# Tuning a helical minibinder against a Campylobacterales chemotaxis protein

The target was a chemotaxis protein from Campylobacterales, or possibly one domain of it. Its site combined acidic helical surfaces, exposed hydrophobic residues, a long loop and the C-terminal helix.

Target sequence: MKYEELIKELCDVIKESETNASKIYEDFEYLQESIESMSISLREKEKLTDKISNSLGLLQHQDLHRQKIERVVNFVCEKNHIDKSQYNLASSAKNIDNTEDNMSEEELEALIKQMQG

Starting 94-residue binder: DKEKFKKLVEKIEKKMPKAQRRQFKAQLKLLKIVLKLLKKAKKKVSKDGGDKAKKKFKIYRRMFFRALKNLFKIFNGDGREFVVEFIEFLKSFL

Computed backbone of the complex, before any changes:
């Protein structure tokens, strides 16, 4: 009862955070393309691109906070025998907590090398 | 092959709950932007080789790794069966 209200509030935060990030990514894609076509110096293009890249890094880091919130929600649901399926949580948050599925830096680097080449 | 990727993405999305689809779409958008930055930075390192170019390449590579990790965490649920196809497509894109 009170736990369901708390879970709903946290899930709303997660949903809003993901929606906002997606909208911002769309805006950054537009800005990146616009910068490429602008009649401005290469130095000015680099400064604008650096701002976009710094902001992308911050948004990517913010996604880690969302993942932490999902882990907390999963823990609360599990301890209180609340059916998680009704909240549409990403299953990846639980797998992160328990998982042998985490990709090591070496495995990820190998994947990137395959993808690059 | 762009059409092939589109069909793969649609197939993956249909198997995901709504919340996972939003997360997948967001990470996919991030991956596309970072990949463009990474390819551009890689070319600049090859051409120039300066410390600034190498630093940007490392930053974008780290962002790319994080985006891939997040996508694979999503795949670890309902999308796992498509991981191989997705990796093969990304290899062809690069």
């Amino acid at each position: 009862m009170k736990y369901e209200e708390l879970i709903k509030e946290l899930c709303d935060v997660i949903k809003e955070s993901e929606t906002n990030a997606s909208k911002i990514y769309e805006d950054f894609e537009y800005l990146q393309e616009s910068i490429e076509s602008m009649s401005i110096s290469l130095r000015e293009k680099e400064k604008l691109t650096d701002k976009i890249s710094n902001s992308l890094g911050l948004l990517q880091h913010q996604d880690l906070h969302r993942q932490k919130i999902e882990r907390v929600v999963n823990f609360v649901c599990e301890k209180n025998h609340i059916d998680k399926s009704q909240y549409n949580l990403a299953s990846s948050a639980k797998n992160i907590d328990n998982t042998e599925d985490n990709m090591s830096e070496e495995e990820l680097e190998a994947l990137i090398k395959q993808m690059q080449g | 092959d762009k059409e092939k990727f589109k069909k793969l993405v649609e197939k993956i999305e249909k198997k995901m709950p709504k919340a996972q689809r939003r997360q997948f779409k967001a990470q996919l958008k991030l991956l596309k932007i970072v990949l463009k930055l990474l390819k551009k930075a890689k070319k600049k390192v090859s051409k120039d080789g300066g410390d600034k170019a190498k630093k940007k390449f490392k930053i974008y590579r780290r962002m790319f790794f994080r985006a891939l990790k997040n996508l694979f965490k999503i795949f670890n649920g309902d999308g796992r069966e498509f991981v191989v196809e997705f990796i093969e497509f990304l290899k062809s894109f690069l």

All structures and outcomes here were computed, and none was measured.

In the starting model, binder helix 2 lay against target Tyr25, Phe28 and Leu56. Helix 3 met target Gln60 and, along with helix 4, the target's C-terminal helix.

## 1. p.Lys29Gln + p.Phe72Tyr + p.Lys91Asn

This candidate was predicted to be neutral, so the starting design remained the current lead. Binder Gln29 kept the hydrogen bond to target Ser22 but lost the salt bridge to Glu26. Binder Asn91 gave up packing against target Gln114 and Met115, and neither aromatic residue at 72 made a consistent contact.

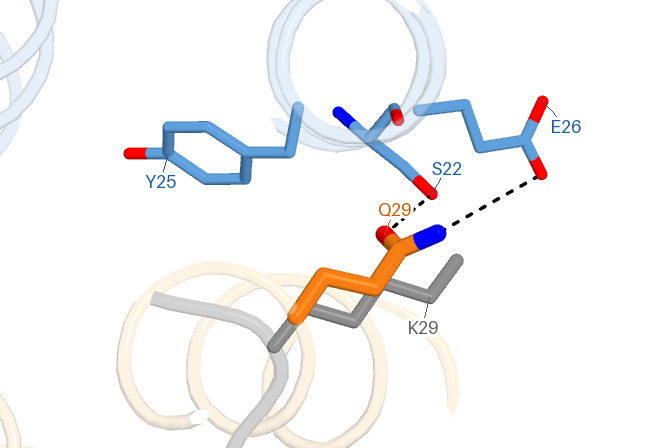
Mutation p.Lys29Gln, with the old side chain gray, the new one orange, and target Ser22, Tyr25 and Glu26 blue. Dashes in these pictures mark polar contacts in a single prediction; the description keeps to bonds found in a majority of the models.

## 2. p.Gln20Glu + p.Leu37Ile + p.Phe65Ile

These mutations were expected to reduce affinity and were dropped. Binder Phe65 had rested against target Leu108, Glu109 and Ile112, and binder Gln20 against target Ala90, while binder Leu37 was peripheral. No reliable pose emerged, so lost aromatic packing was only one possible cause.

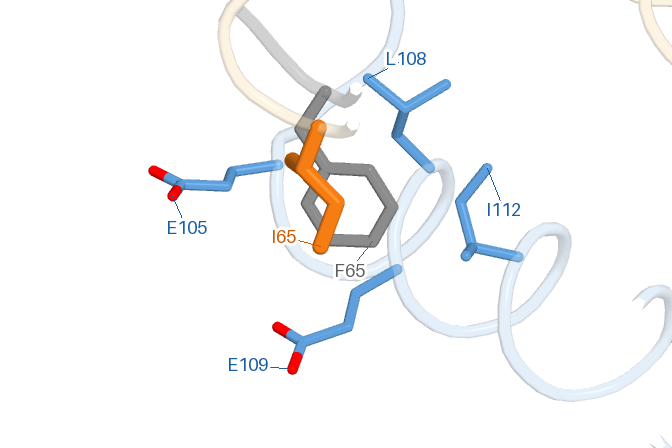
Mutation p.Phe65Ile with target Glu105, Leu108, Glu109 and Ile112.

## 3. p.Asn76Asp

The prediction was neutral, and the current lead stayed. Neither the amide nor the acid at this binder loop position engaged the target consistently.

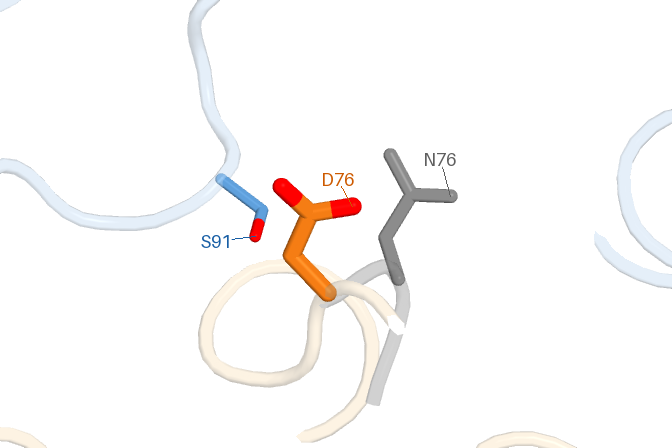
Mutation p.Asn76Asp near target Ser91, with the old binder overlaid on the new pose.

## 4. p.Lys73Asn

Predicted to be beneficial, this candidate became the current lead. Binder Lys73 had leaned on target Ile96, which asparagine only grazed. The pose shifted: binder Phe72 replaced Phe65 against target Ile112, binder Arg80 reached target Met115, and binder Lys91 paired with target Glu109. The benefit probably came from this repositioning.

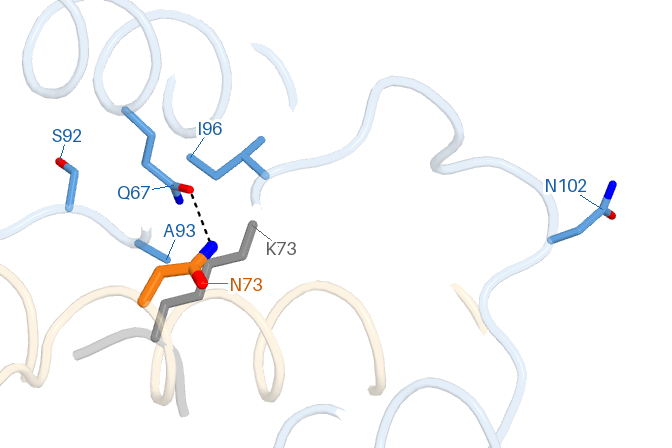
Mutation p.Lys73Asn with target Gln67, Ser92, Ala93 and Ile96.

## 5. p.Arg66Tyr

This mutation was predicted to be strongly deleterious and was discarded. Binder Arg66 had contacted target Gln60 and hydrogen-bonded to the target backbone at Glu100. With tyrosine, the binder could not be placed reliably, suggesting that a rigid, neutral ring could not replace that flexible, charged donor.

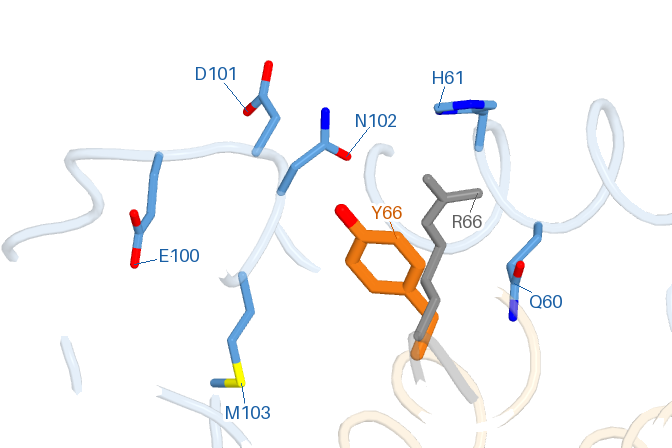
Mutation p.Arg66Tyr with target Gln60, Glu100 and Asp101.

## 6. p.Gln23Arg

Arginine here was expected to enhance affinity and was carried forward. Binder Gln23 had hydrogen-bonded to target Glu18, whereas arginine formed salt bridges with both Glu18 and Glu70. A long cation seemed well suited to spanning the two acids. Binder Asn70 also gained a hydrogen bond to target Asp63.

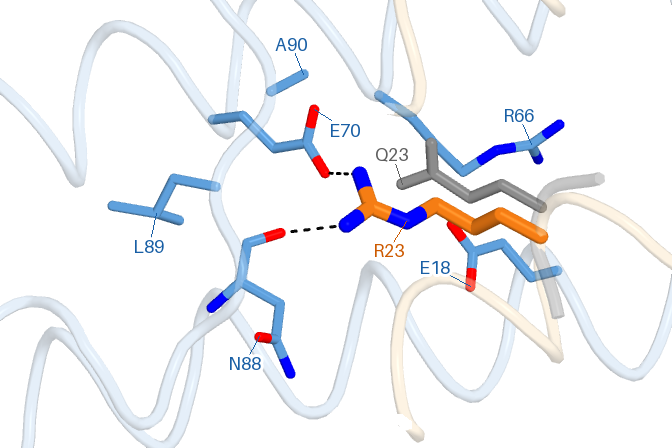
Mutation p.Gln23Arg with target Glu18, Arg66 and Glu70.

## 7. p.Ala19Leu + p.Leu68Val + p.Asn76Lys

A large reduction in affinity was expected, and the set was rejected. Binder positions 19 and 68 still met target Asn88 and Leu108, respectively, but position 76 lost its contact with target Ser91. Salt bridges to target Glu105 and Glu107 also disappeared. No single mutation could be blamed.

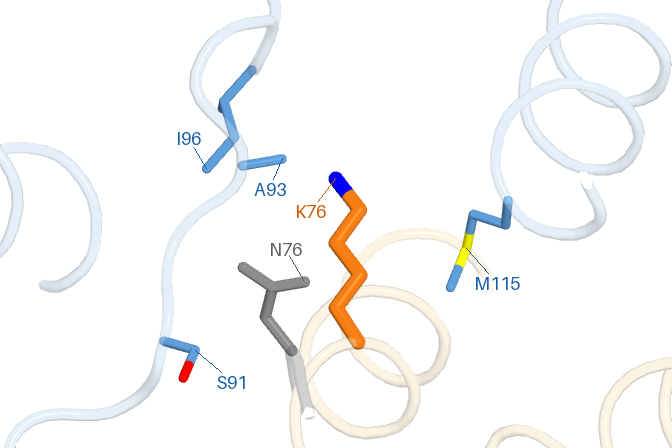
Mutation p.Asn76Lys with target Ser91, Ala93, Ile96 and Met115.

## 8. p.Gln20Asn + p.Lys56Arg + p.Arg80Lys

This trio was predicted to be beneficial and entered the current lead. Binder Arg56 kept the salt bridges to target Glu46 and Asp50 and added packing against Glu46. Binder Lys80 gained a hydrogen bond to the backbone of target Met115, while position 20 stayed marginal. Either addition might have helped.

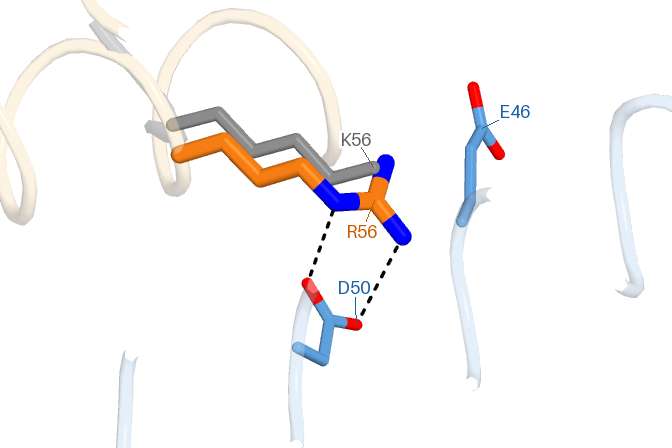
Mutation p.Lys56Arg with target Glu46 and Asp50.

## 9. p.Asn20Lys + p.Ile33Leu + p.Lys40Ile

The combination was predicted to be strongly deleterious and was not kept. In a shifted pose, binder Leu33 retained target Phe28 and Leu56 but exchanged Tyr25 and Glu29 for Gln32. Binder Ile40 could not sustain the salt bridge to target Glu36, and position 20 remained peripheral. Altered shape and lost charge pairing were both plausible causes.

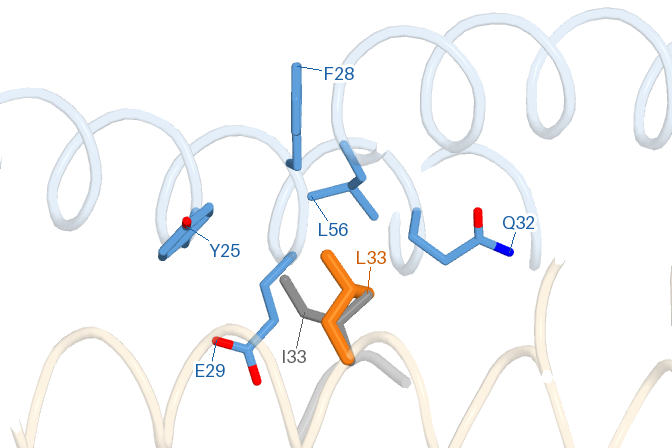
Mutation p.Ile33Leu with target Tyr25, Phe28, Glu29, Gln32 and Leu56.

## 10. p.Arg56Lys + p.Arg62Lys + p.Ala67Ser

These mutations were expected to reduce affinity, so the current lead stood. Binder Lys56 kept both salt bridges but lost packing against target Glu46, while positions 62 and 67 had made only glancing contacts. This fitted a preference for arginine at 56 without isolating it.

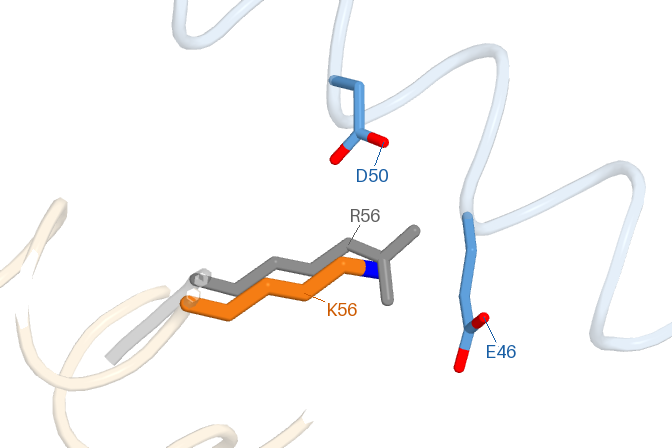
Mutation p.Arg56Lys with target Glu46 and Asp50.

## 11. p.Arg23Trp + p.Ala26Ile + p.Lys80Tyr

Expected to reduce affinity sharply, this candidate was set aside. Binder Trp23 lay against target Asp63 and Arg66, forfeiting the salt bridges to Glu18 and Glu70. Binder Tyr80 lost the hydrogen bond to target Met115. Fuller packing of binder Ile26 against target Glu18, Ser22 and Tyr25 apparently did not compensate.

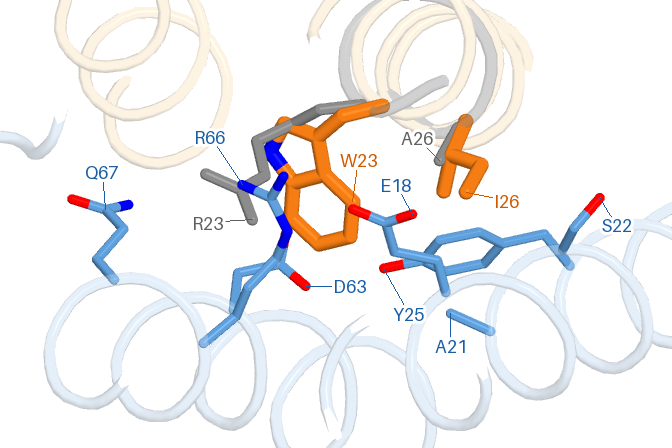
Mutations p.Arg23Trp + p.Ala26Ile with target Glu18, Ser22, Tyr25, Asp63 and Arg66.

## 12. p.Arg23Glu

The charge reversal was predicted to be deleterious and was dropped. Binder Glu23 hydrogen-bonded to target Gln67 but sat near Glu18 and Glu70, arginine's former partners. Attraction had probably turned into repulsion.

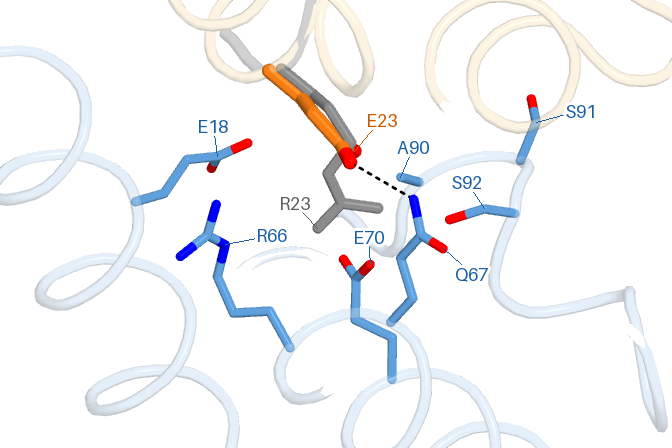
Mutation p.Arg23Glu with target Glu18, Gln67 and Glu70.

## 13. p.Val34Leu

Little change in affinity was expected, and valine stayed. Binder Val34 had no consistent partner, and leucine only brushed target Gln60. The pose moved, gaining a contact with target Gln116 but losing packing at Leu111 and Met115.

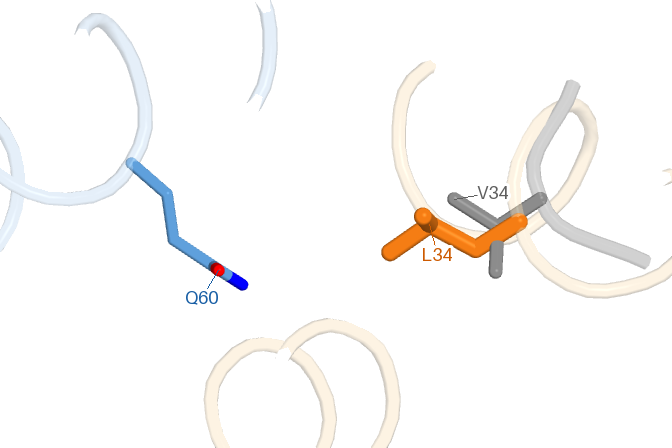
Mutation p.Val34Leu with target Gln60.

## 14. p.Lys29Val + p.Arg66Val + p.Ala67His

This set was predicted to be strongly deleterious and was discarded. Binder Lys29 had engaged target Ser22, Tyr25 and Glu26, binder Arg66 had met target Gln60 and Glu100, and binder Ala67 had skimmed target Gln60. As in candidate 5, replacing binder Arg66 coincided with no dependable pose, although the other mutations may have contributed.

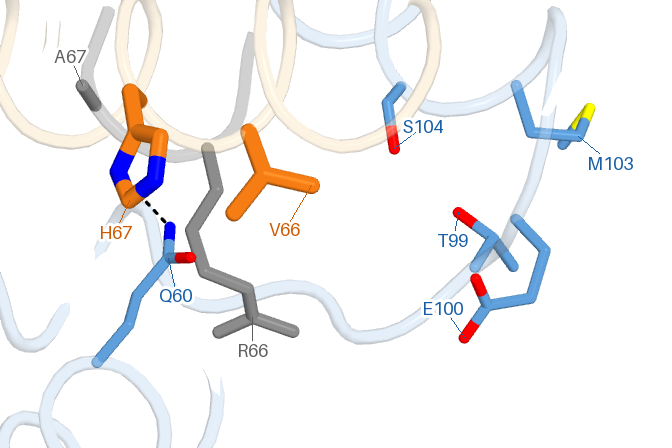
Mutations p.Arg66Val + p.Ala67His with target Gln60, Glu100 and Met103.

## 15. p.Lys44Arg + p.Met63Leu + p.Phe65Met

Together these were expected to enhance affinity, and all joined the current lead. Binder Arg44 kept the salt bridge to target Glu46 and also reached Leu42. Binder Leu63 added target Ser53 to its contacts with Leu56 and Gln60. Binder Met65 stayed on target Leu108 and traded Glu105 for Met103, plausibly a better hydrophobic match.

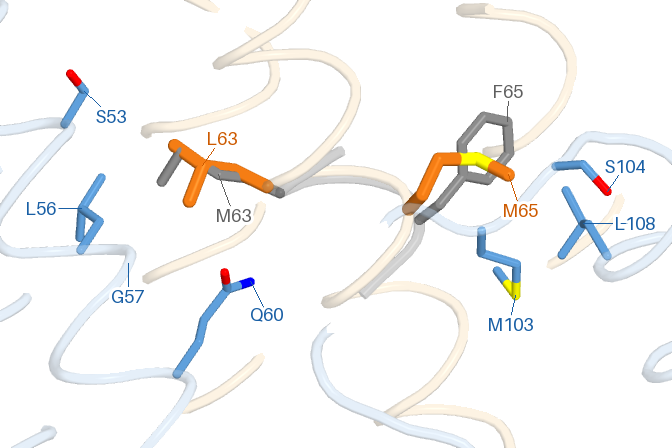
Mutations p.Met63Leu + p.Phe65Met with target Ser53, Leu56, Gln60, Met103 and Leu108.

## 16. p.Arg44Lys

This reversion was predicted to be deleterious, so arginine stayed. Lysine still paired with target Glu46 but lost Leu42, and contacts elsewhere with target Asp63 and Met103 lapsed. The single mutation isolated a preference for arginine, probably reflecting its extra reach and packing surface.

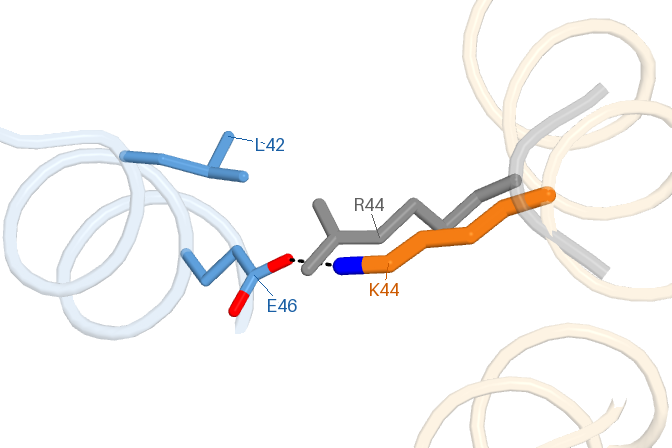
Mutation p.Arg44Lys with target Leu42 and Glu46.

## The final lead and what the predictions favored

Candidate 15 was the best overall, with a confidently modelled interface and a large predicted gain over the start. It carried p.Gln20Asn + p.Gln23Arg + p.Lys44Arg + p.Lys56Arg + p.Met63Leu + p.Phe65Met + p.Lys73Asn + p.Arg80Lys.

Final sequence: DKEKFKKLVEKIEKKMPKANRRRFKAQLKLLKIVLKLLKKAKKRVSKDGGDKAKKRFKIYRRLFMRALKNLFNIFNGDGKEFVVEFIEFLKSFL

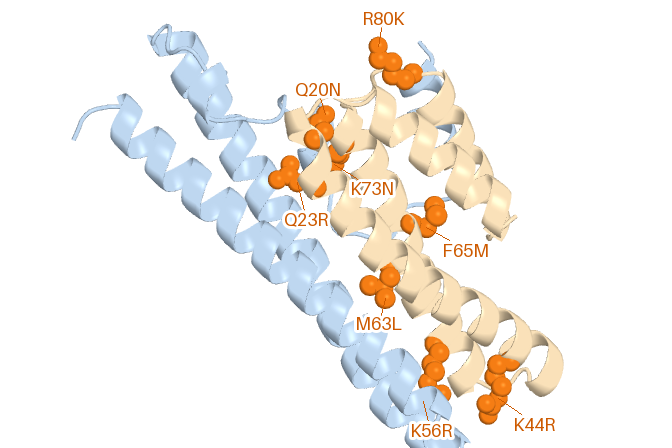
The final complex, with the target pale blue, the binder pale orange and the mutated side chains as orange spheres.

The predictions favored long cations facing the target's acids. Single mutations supported arginine at binder positions 23, 44 and 66, along with asparagine over lysine at 73. Support for arginine at 56 came only from combinations.

Hydrophobic side chains supplied much of the remaining modelled interface. Binder Leu30, Ile33 and Leu63 gathered around target Leu56, while binder Met65, Leu68, Phe72 and Ile87 covered the target's C-terminal helix.

The predictions disfavored glutamate at binder position 23, tyrosine at 66 and, less certainly, the combined changes that disturbed Ile33 and Lys40. They also argued against treating lysine and arginine as interchangeable where a side chain supplied packing as well as charge.